Mutations in a minibinder against ScmD

The target was the SynChlorMet cassette protein ScmD from Methanomicrobiaceae, or possibly one domain of it.

Target sequence: MTNADIKPVQNPQIIFREEFDDWAILFDPDTGEAYGLNPTGAWVWKLLDGKNSIEEICESIRGAFSDVPAGSPAEITTFIDELVEKGFAGQDVTPHGTG

Starting minibinder: SEEEEEAEEEVEILIRKVRAIIKIARKAVSVGNLGSDKERIKNLIELFKKVLKRLKKFINDPKVSPPMKAALKRLYDELEELKEEFAKLIEKSQ

Predicted complex (target, then binder):
């Protein structure tokens, strides 16, 4: 399986709060990690439902943010990969192990 | 007046949101490890700057009552302190 076949899903332990002008916070209460999300990042997070591939997520962002720099597909892919590596997201089944 | 009522309703919503942000930020700072991910911490600091700007708007608004201004100033000071603590984490994560 390649990354193109992965359909990431939110880790249900992660706290998501949408606060101002579509900016948001992700917080992992187990590790204490907190991250700010700009509007693109918040949109990406909402699409991590186990039903969208990374490519599909990138396409959705392009459609939603066509007149604003929403970040490149490479930046979106890197962000999702980092969420998966850190345990904020996983595959359709939430594996806790790395590798 | 209608303008004063609208401003105070907006301030009440803002206070609630900022309290939640501060609670999360305090927990994150207390554990001291934000994963060495500078970009994510920078986004959090940007969010704090937006919140501080919004707080300052109402602190300076004559339509906002003195007790609400005092509450906003306390939140402003708390969040500014947390922002500085996150800035220190960026330096250490290099």
């Amino acid at each position: 399986m390649t990354n193109a076949d992965i359909k990431p899903v939110q880790n249900p332990q992660i706290i998501f709060r949408e606060e101002f002008d579509d900016w948001a916070i992700l917080f992992d209460p187990d590790t204490g990690e907190a991250y700010g999300l700009n509007p693109t990042g918040a949109w990406v997070w909402k699409l991590l439902d186990g039903k969208n591939s990374i490519e599909e997520i990138c396409e959705s962002i392009r459609g939603a943010f066509s007149d604003v720099p929403a970040g490149s597909p490479a930046e979106i892919t890197t962000f999702i990969d980092e969420l998966v590596e850190k345990g904020f997201a996983g595959q359709d089944v939430t594996p806790h192990g790395t590798g | 007046s209608e303008e004063e009522e609208e401003a105070e309703e907006e301030v009440e919503i803002l206070i609630r949101k900022v309290r939640a942000i501060i609670k999360i930020a305090r927990k994150a700072v207390s554990v001291g490890n934000l994963g060495s991910d500078k970009e994510r911490i920078k986004n959090l600091i940007e969010l704090f700057k937006k919140v501080l700007k919004r707080l300052k708007k109402f602190i300076n608004d004559p339509k906002v009552s003195p007790p609400m201004k005092a509450a906003l100033k306390r939140l402003y000071d708390e969040l500014e302190e947390l922002k500085e603590e996150f800035a220190k984490l960026i330096e250490k994560s290099q």

Every structure and binding outcome here came from computation, not from experiment.

The first trial combined L34R and R40A, and predicted binding improved. The binder's Leu34, in a loop, had only grazed the target, and arginine there found no lasting partner. In the binder's second helix, Arg40 had rested against the target's Tyr35 and Phe79 and formed a salt bridge with Glu82. Alanine gave up Phe79 and Glu82 but kept Tyr35 and a backbone hydrogen bond with target Gly36. Elsewhere, binder Asn43 reached target Leu37, and binder Lys50 paired with target Asp21. Perhaps the smaller residue let the helix settle, though neither mutation was tested alone. Both entered the parent sequence, the best design so far and the basis for the next trial.

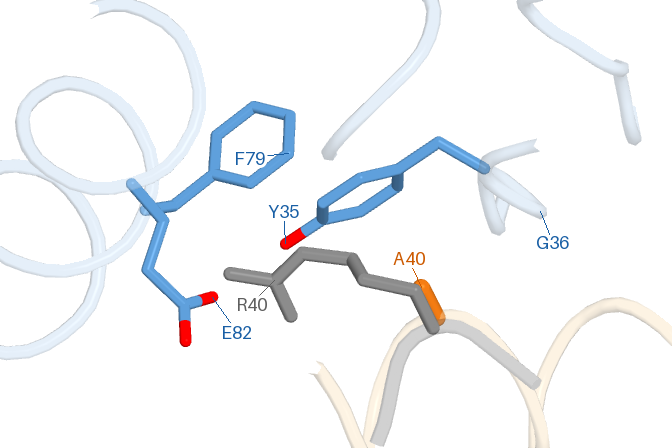
R40A, with the old side chain in gray, the new one in orange, and target Tyr35, Gly36, Phe79 and Glu82 in blue. Only one of the repeated predictions is pictured each time, with dashes for its possible hydrogen bonds; the text goes by what most predictions agree on, which may be fewer bonds.

The second trial, L47I, outperformed the parent sequence in silico. Leucine at this second-helix position had touched the target's Glu19 and Ile25. Isoleucine kept both and added Trp23 and Ala24. The two side chains are the same size, but isoleucine branches nearer the backbone, a shape that may have fitted these target strands better. The binder's Lys17 also gained a salt bridge with target Glu19 and a hydrogen bond to the backbone of Glu18, despite approaching the like charge of target Arg17. Ile47 was kept.

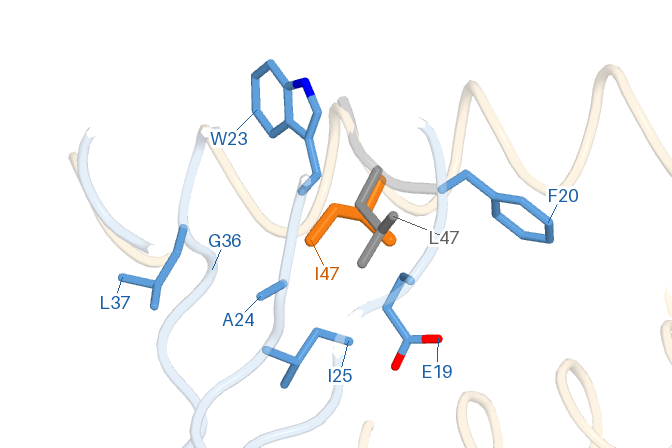
L47I among target residues including Glu19, Trp23, Ala24 and Ile25.

With I24V, E46F and R54P in the third trial, predicted binding was far weaker. The binder's Ile24, in the first helix, and Glu46 and Arg54, in the second, had each leaned on an aromatic ring of the target: Phe27, Trp23 and Phe20, respectively. The variant could not be placed reliably, so its new contacts were unknown. Proline, which lacks the backbone hydrogen that a helix needs, was a natural suspect, but the other two mutations could have contributed. All three were dropped.

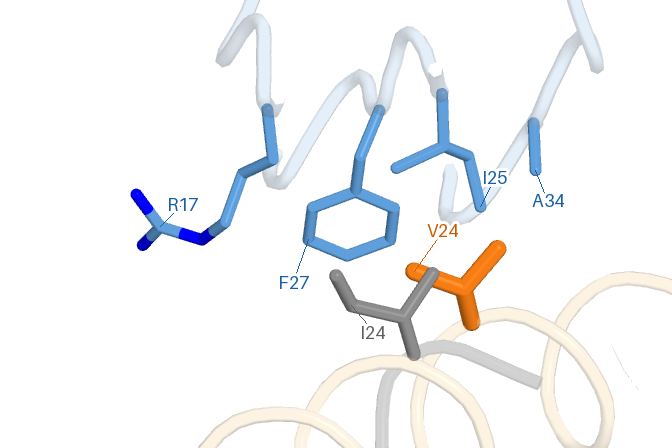
I24V beside target Arg17, Ile25, Phe27 and Ala34.

The fourth trial, A28L, was predicted to be strongly deleterious. Ala28, in the binder's first helix, had brushed the target's Gly32 and Ala34, and leucine left no dependable model of the complex. The helix probably passed too close to the target strand to accommodate a larger side chain, a reminder that light contact need not mean spare room. Alanine stayed.

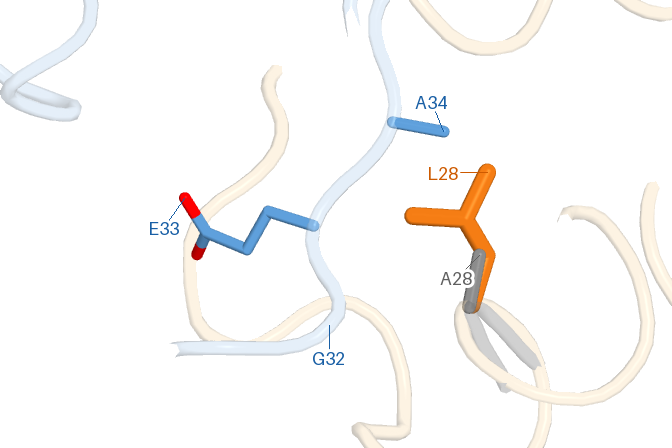
A28L, with the variant laid onto the earlier design's pose, near target Gly32, Glu33 and Ala34.

The fifth trial brought I21V, K27L and N33I, and the variant underperformed badly in silico. In the binder's first helix, Ile21 had touched target Glu19, and Lys27 had lain against target Phe27 and Gly32. In the loop, Asn33 had hydrogen-bonded to the backbone of target Ala34, which an isoleucine side chain cannot do. That loss may have mattered, but the variant's position was uncertain and the three effects were inseparable. None was retained.

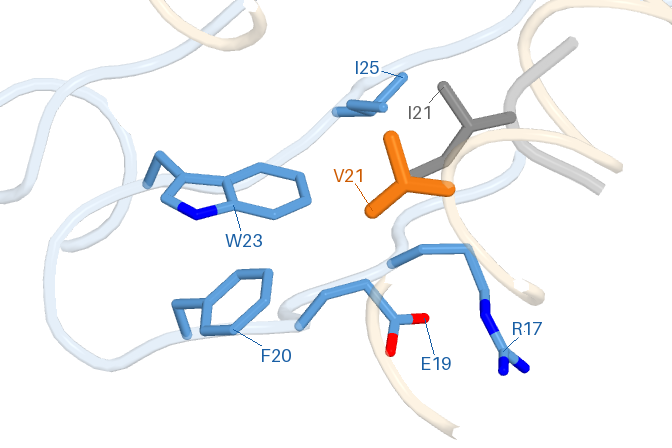
I21V with target Arg17, Glu19, Phe20, Trp23 and Ile25.

In the sixth trial, V31Y and N43H sharply reduced predicted binding. The binder's Val31, in the first helix, had sat against target Gly32. Its Asn43, in the second, had nestled among target Trp23, Gly36 and Leu37, hydrogen-bonding to the Gly36 backbone. No convincing arrangement emerged for the variant. Both mutations put rings where smaller residues had met the target's backbone, so crowding at either site was plausible. The pair was discarded.

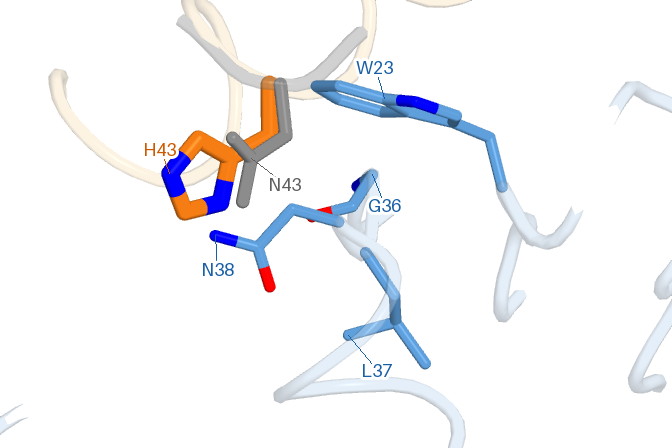
N43H near target Trp23, Gly36, Leu37 and Asn38.

The seventh trial, I21H with K50W, gave a design predicted to bind much more weakly. Histidine put a polar ring where binder Ile21 had met target Glu19. Tryptophan removed the charge with which binder Lys50, reaching from the second helix along target Trp23, had paired with target Asp21. Added bulk or the lost salt bridge could have been responsible, but there was no trustworthy structure to consult. The parent sequence stood.

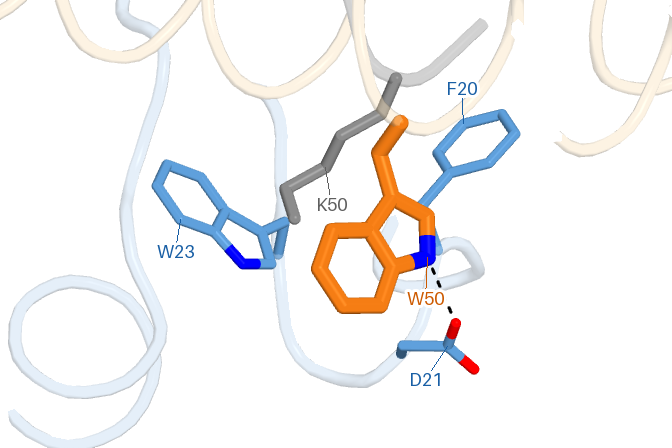
K50W facing target Phe20, Asp21 and Trp23.

The eighth trial paired L44Y with K50R, and predicted binding was far weaker. Leu44, in the binder's second helix, had fitted against target Ile25, Ala34, Tyr35 and Gly36. Tyrosine is longer and more rigid, and its hydroxyl is costly to bury in such a largely nonpolar patch. Arginine at position 50 preserved the positive charge facing target Asp21. Chemistry therefore pointed to L44Y as the likelier cause, although the modelled complex was too uncertain to confirm it. Neither mutation went forward from this trial.

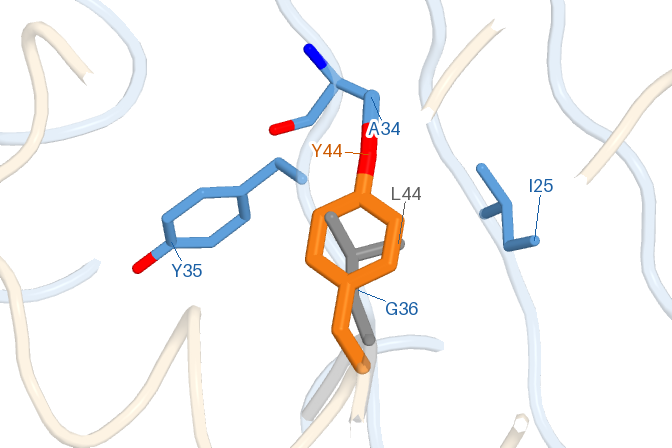
L44Y against target Ile25, Ala34, Tyr35 and Gly36.

In the ninth trial, A20E and D37N were together predicted to be beneficial. Position 20, in the binder's first helix, only skimmed target Arg17, whether it held alanine or glutamate. More changed in the binder's loop. Asp37 had made glancing contact with target Lys86, whereas asparagine settled against target Glu82 and hydrogen-bonded to both it and Tyr35. An amide has nearly the shape of a carboxylate, but it can donate hydrogen bonds and carries no charge to repel a glutamate. That offered a plausible explanation, though D37N was not tested alone. Binder Lys50 also picked up contact with target Phe20. Both mutations joined the parent sequence.

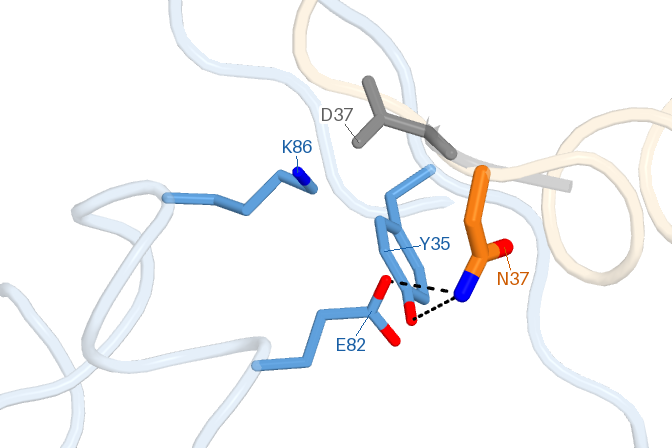
D37N near target Tyr35, Glu82 and Lys86.

The tenth trial introduced A40S, K50R and F58Y, all in the binder's second helix, and the design was predicted to bind more tightly. Serine stayed against target Tyr35, and where alanine had bonded to target Gly36 backbone to backbone, serine could offer its hydroxyl. Arg50 kept lysine's salt bridge with target Asp21 and its contact with Trp23, while letting go of Phe20. Neither phenylalanine nor tyrosine at position 58 touched the target consistently. The gain could not be assigned to one mutation, but the tolerance of Arg50 here strengthened the suspicion that L44Y had caused the eighth trial's loss. All three were carried forward.

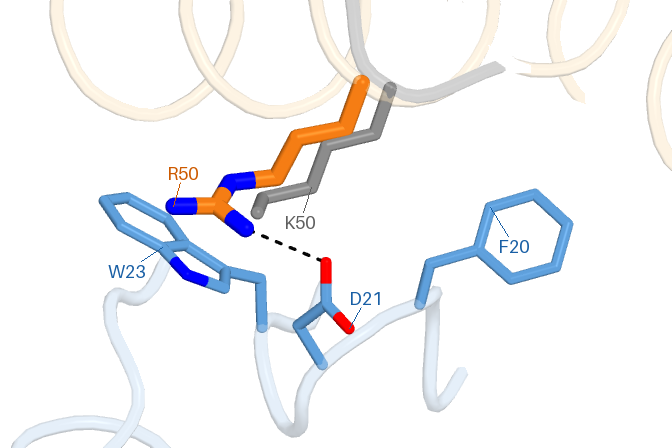
K50R alongside target Phe20, Asp21 and Trp23.

The eleventh trial, S40A, reversed one of those mutations, and predicted binding was reduced. Alanine still met target Tyr35, and its hydrogen bond with target Gly36 again ran between the two backbones. Binder Glu20 made fuller contact with target Arg17, but that did not make up the difference. This single change showed that serine itself contributed, probably because its small hydroxyl suited the backbone of the target strand. Ser40 remained.

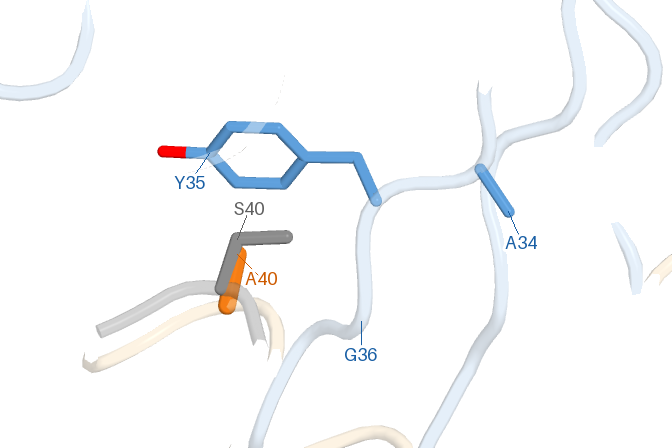
S40A next to target Ala34, Tyr35 and Gly36.

With N43H and R50Y, the twelfth trial underperformed the parent sequence in silico by a wide margin. The mutations removed the binder amide that had bonded to target Gly36 and the positive charge that had paired with target Asp21. Both original residues had also lain against target Trp23. Where the new rings went was unclear, since the variant found no well-defined place on the target. N43H had now appeared in two large losses, as had an aromatic residue at position 50, but always alongside another mutation. Both were set aside.

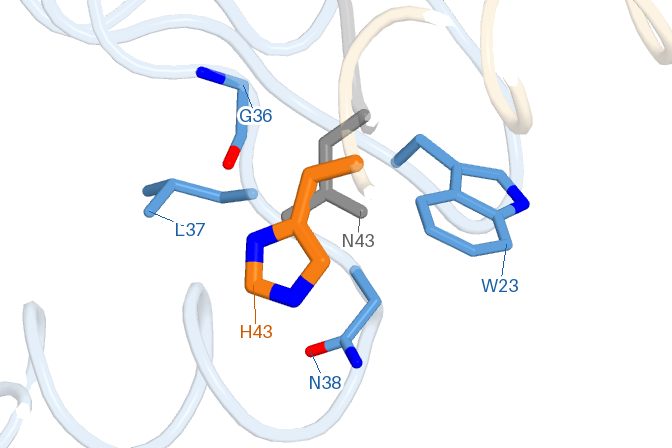
N43H with target Trp23, Gly36, Leu37 and Asn38 around it.

The thirteenth trial, K27R, left predicted binding essentially unchanged. From the binder's first helix, arginine lay against target Phe27 and Gly32 just as lysine had, and it added a hydrogen bond to the backbone of target Pro29. The extra bond brought no evident benefit, perhaps because it only replaced bonds to water or restrained a flexible side chain. Either long, basic residue seemed to serve, and the parent sequence kept Lys27.

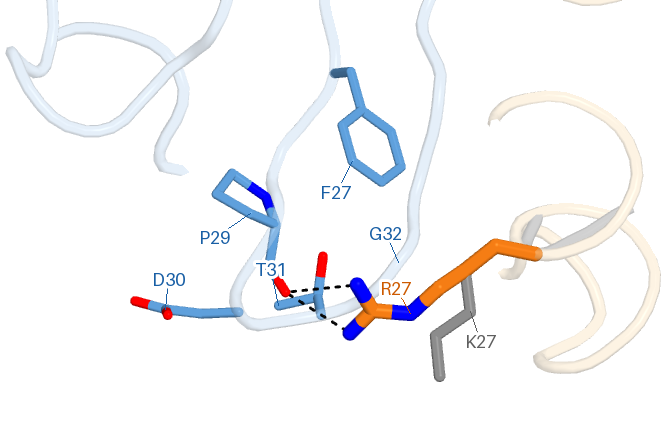
K27R beside target Phe27, Pro29, Asp30, Thr31 and Gly32.

V51R, the fourteenth trial, was predicted to be deleterious. Val51, in the binder's second helix, had rested on target Phe20. Arginine kept that contact and formed a salt bridge with target Glu19, and binder Arg50 also reached Phe20. In the first helix, however, Leu14 lost touch with target Phe20, and Lys17 lost its hydrogen bond to the backbone of target Glu18, although it also moved clear of target Arg17. The long side chain may have won its salt bridge at the expense of its neighbors. The mutation was not kept.

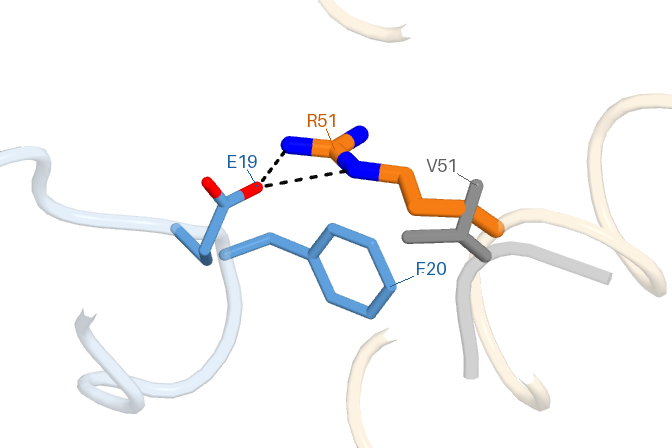
V51R facing target Glu19 and Phe20.

The fifteenth trial made V51K at the same site, and the variant was predicted to bind more weakly. Lysine retained valine's contact with target Phe20, and it lay against target Glu19 and paired with its charge. Meanwhile, binder Lys17 lost its own salt bridge with Glu19 and its bond to the Glu18 backbone, and binder Ile47 lost target Ala24, while binder Glu20 gained contact with target Arg17. Both basic replacements had thus disturbed Lys17, which suggested that a compact nonpolar residue suited position 51 because it left that arrangement alone. Valine stayed.

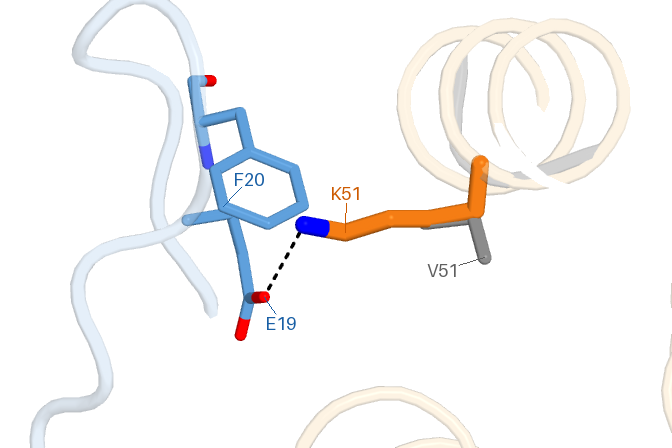
V51K near target Glu19 and Phe20.

The sixteenth trial combined G35S with S40A, and predicted binding was weaker. In the binder's loop, Ser35 used its backbone to hydrogen-bond with target Glu33, just as glycine had. Ala40 kept target Tyr35 and returned to a backbone-to-backbone bond with Gly36. Since S40A had been unfavorable alone, it could have accounted for this result, and the contacts revealed no separate effect of G35S. Neither was adopted.

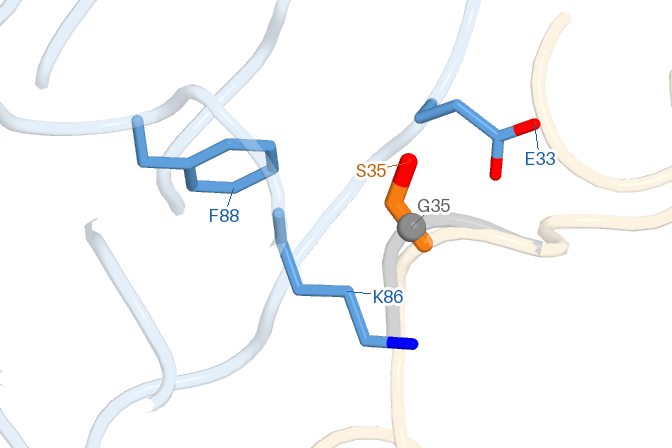
G35S with target Glu33, Lys86 and Phe88.

The best design overall was therefore the one from the tenth trial. It differed from the start by A20E, L34R, D37N, R40S, L47I, K50R and F58Y, and it was predicted to bind far more tightly, through an interface modelled with confidence.

Final minibinder: SEEEEEAEEEVEILIRKVREIIKIARKAVSVGNRGSNKESIKNLIEIFKRVLKRLKKYINDPKVSPPMKAALKRLYDELEELKEEFAKLIEKSQ

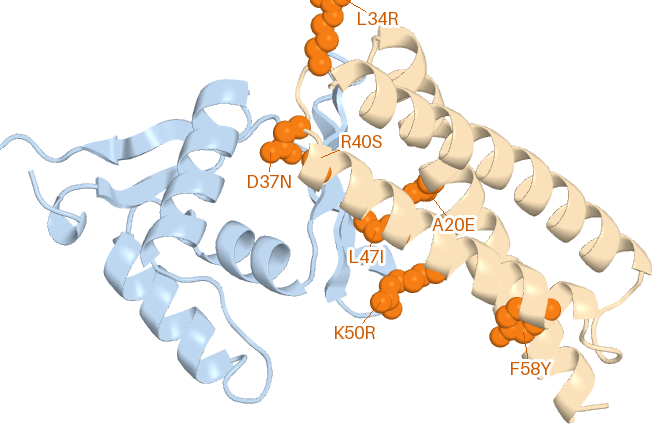
The whole final complex, with the target in pale blue, the binder in pale orange, and the side chains that differ from the start as orange spheres.

Taken together, the predictions favored a binder that laid two helices and their connecting loop closely against the target's strands. Aliphatic binder residues supplied much of the packing: Ile21 against target Glu19, Ile24 on Phe27, Leu14 and Val51 on Phe20, and Leu44 and Ile47 around Ile25, with isoleucine preferred to leucine at 47. Small polar binder residues suited the target's backbone, with Asn33 and Ser36 bonding to Ala34, and Ser40 and Asn43 to Gly36. Binder Asn37 presented a neutral amide to target Glu82. Positive charges met the target's other acids, Lys17 pairing with Glu19, and Arg50 and Arg54 with Asp21, while binder position 27 accepted either lysine or arginine.

The predictions disfavored enlarging the binder's Ala28 to leucine, removing the hydroxyl of Ser40, and placing a long basic side chain at 51. Less certainly, because those mutations came in groups, they also argued against proline in the second helix and against rings at binder positions 21, 31, 43, 44, 46 and 50.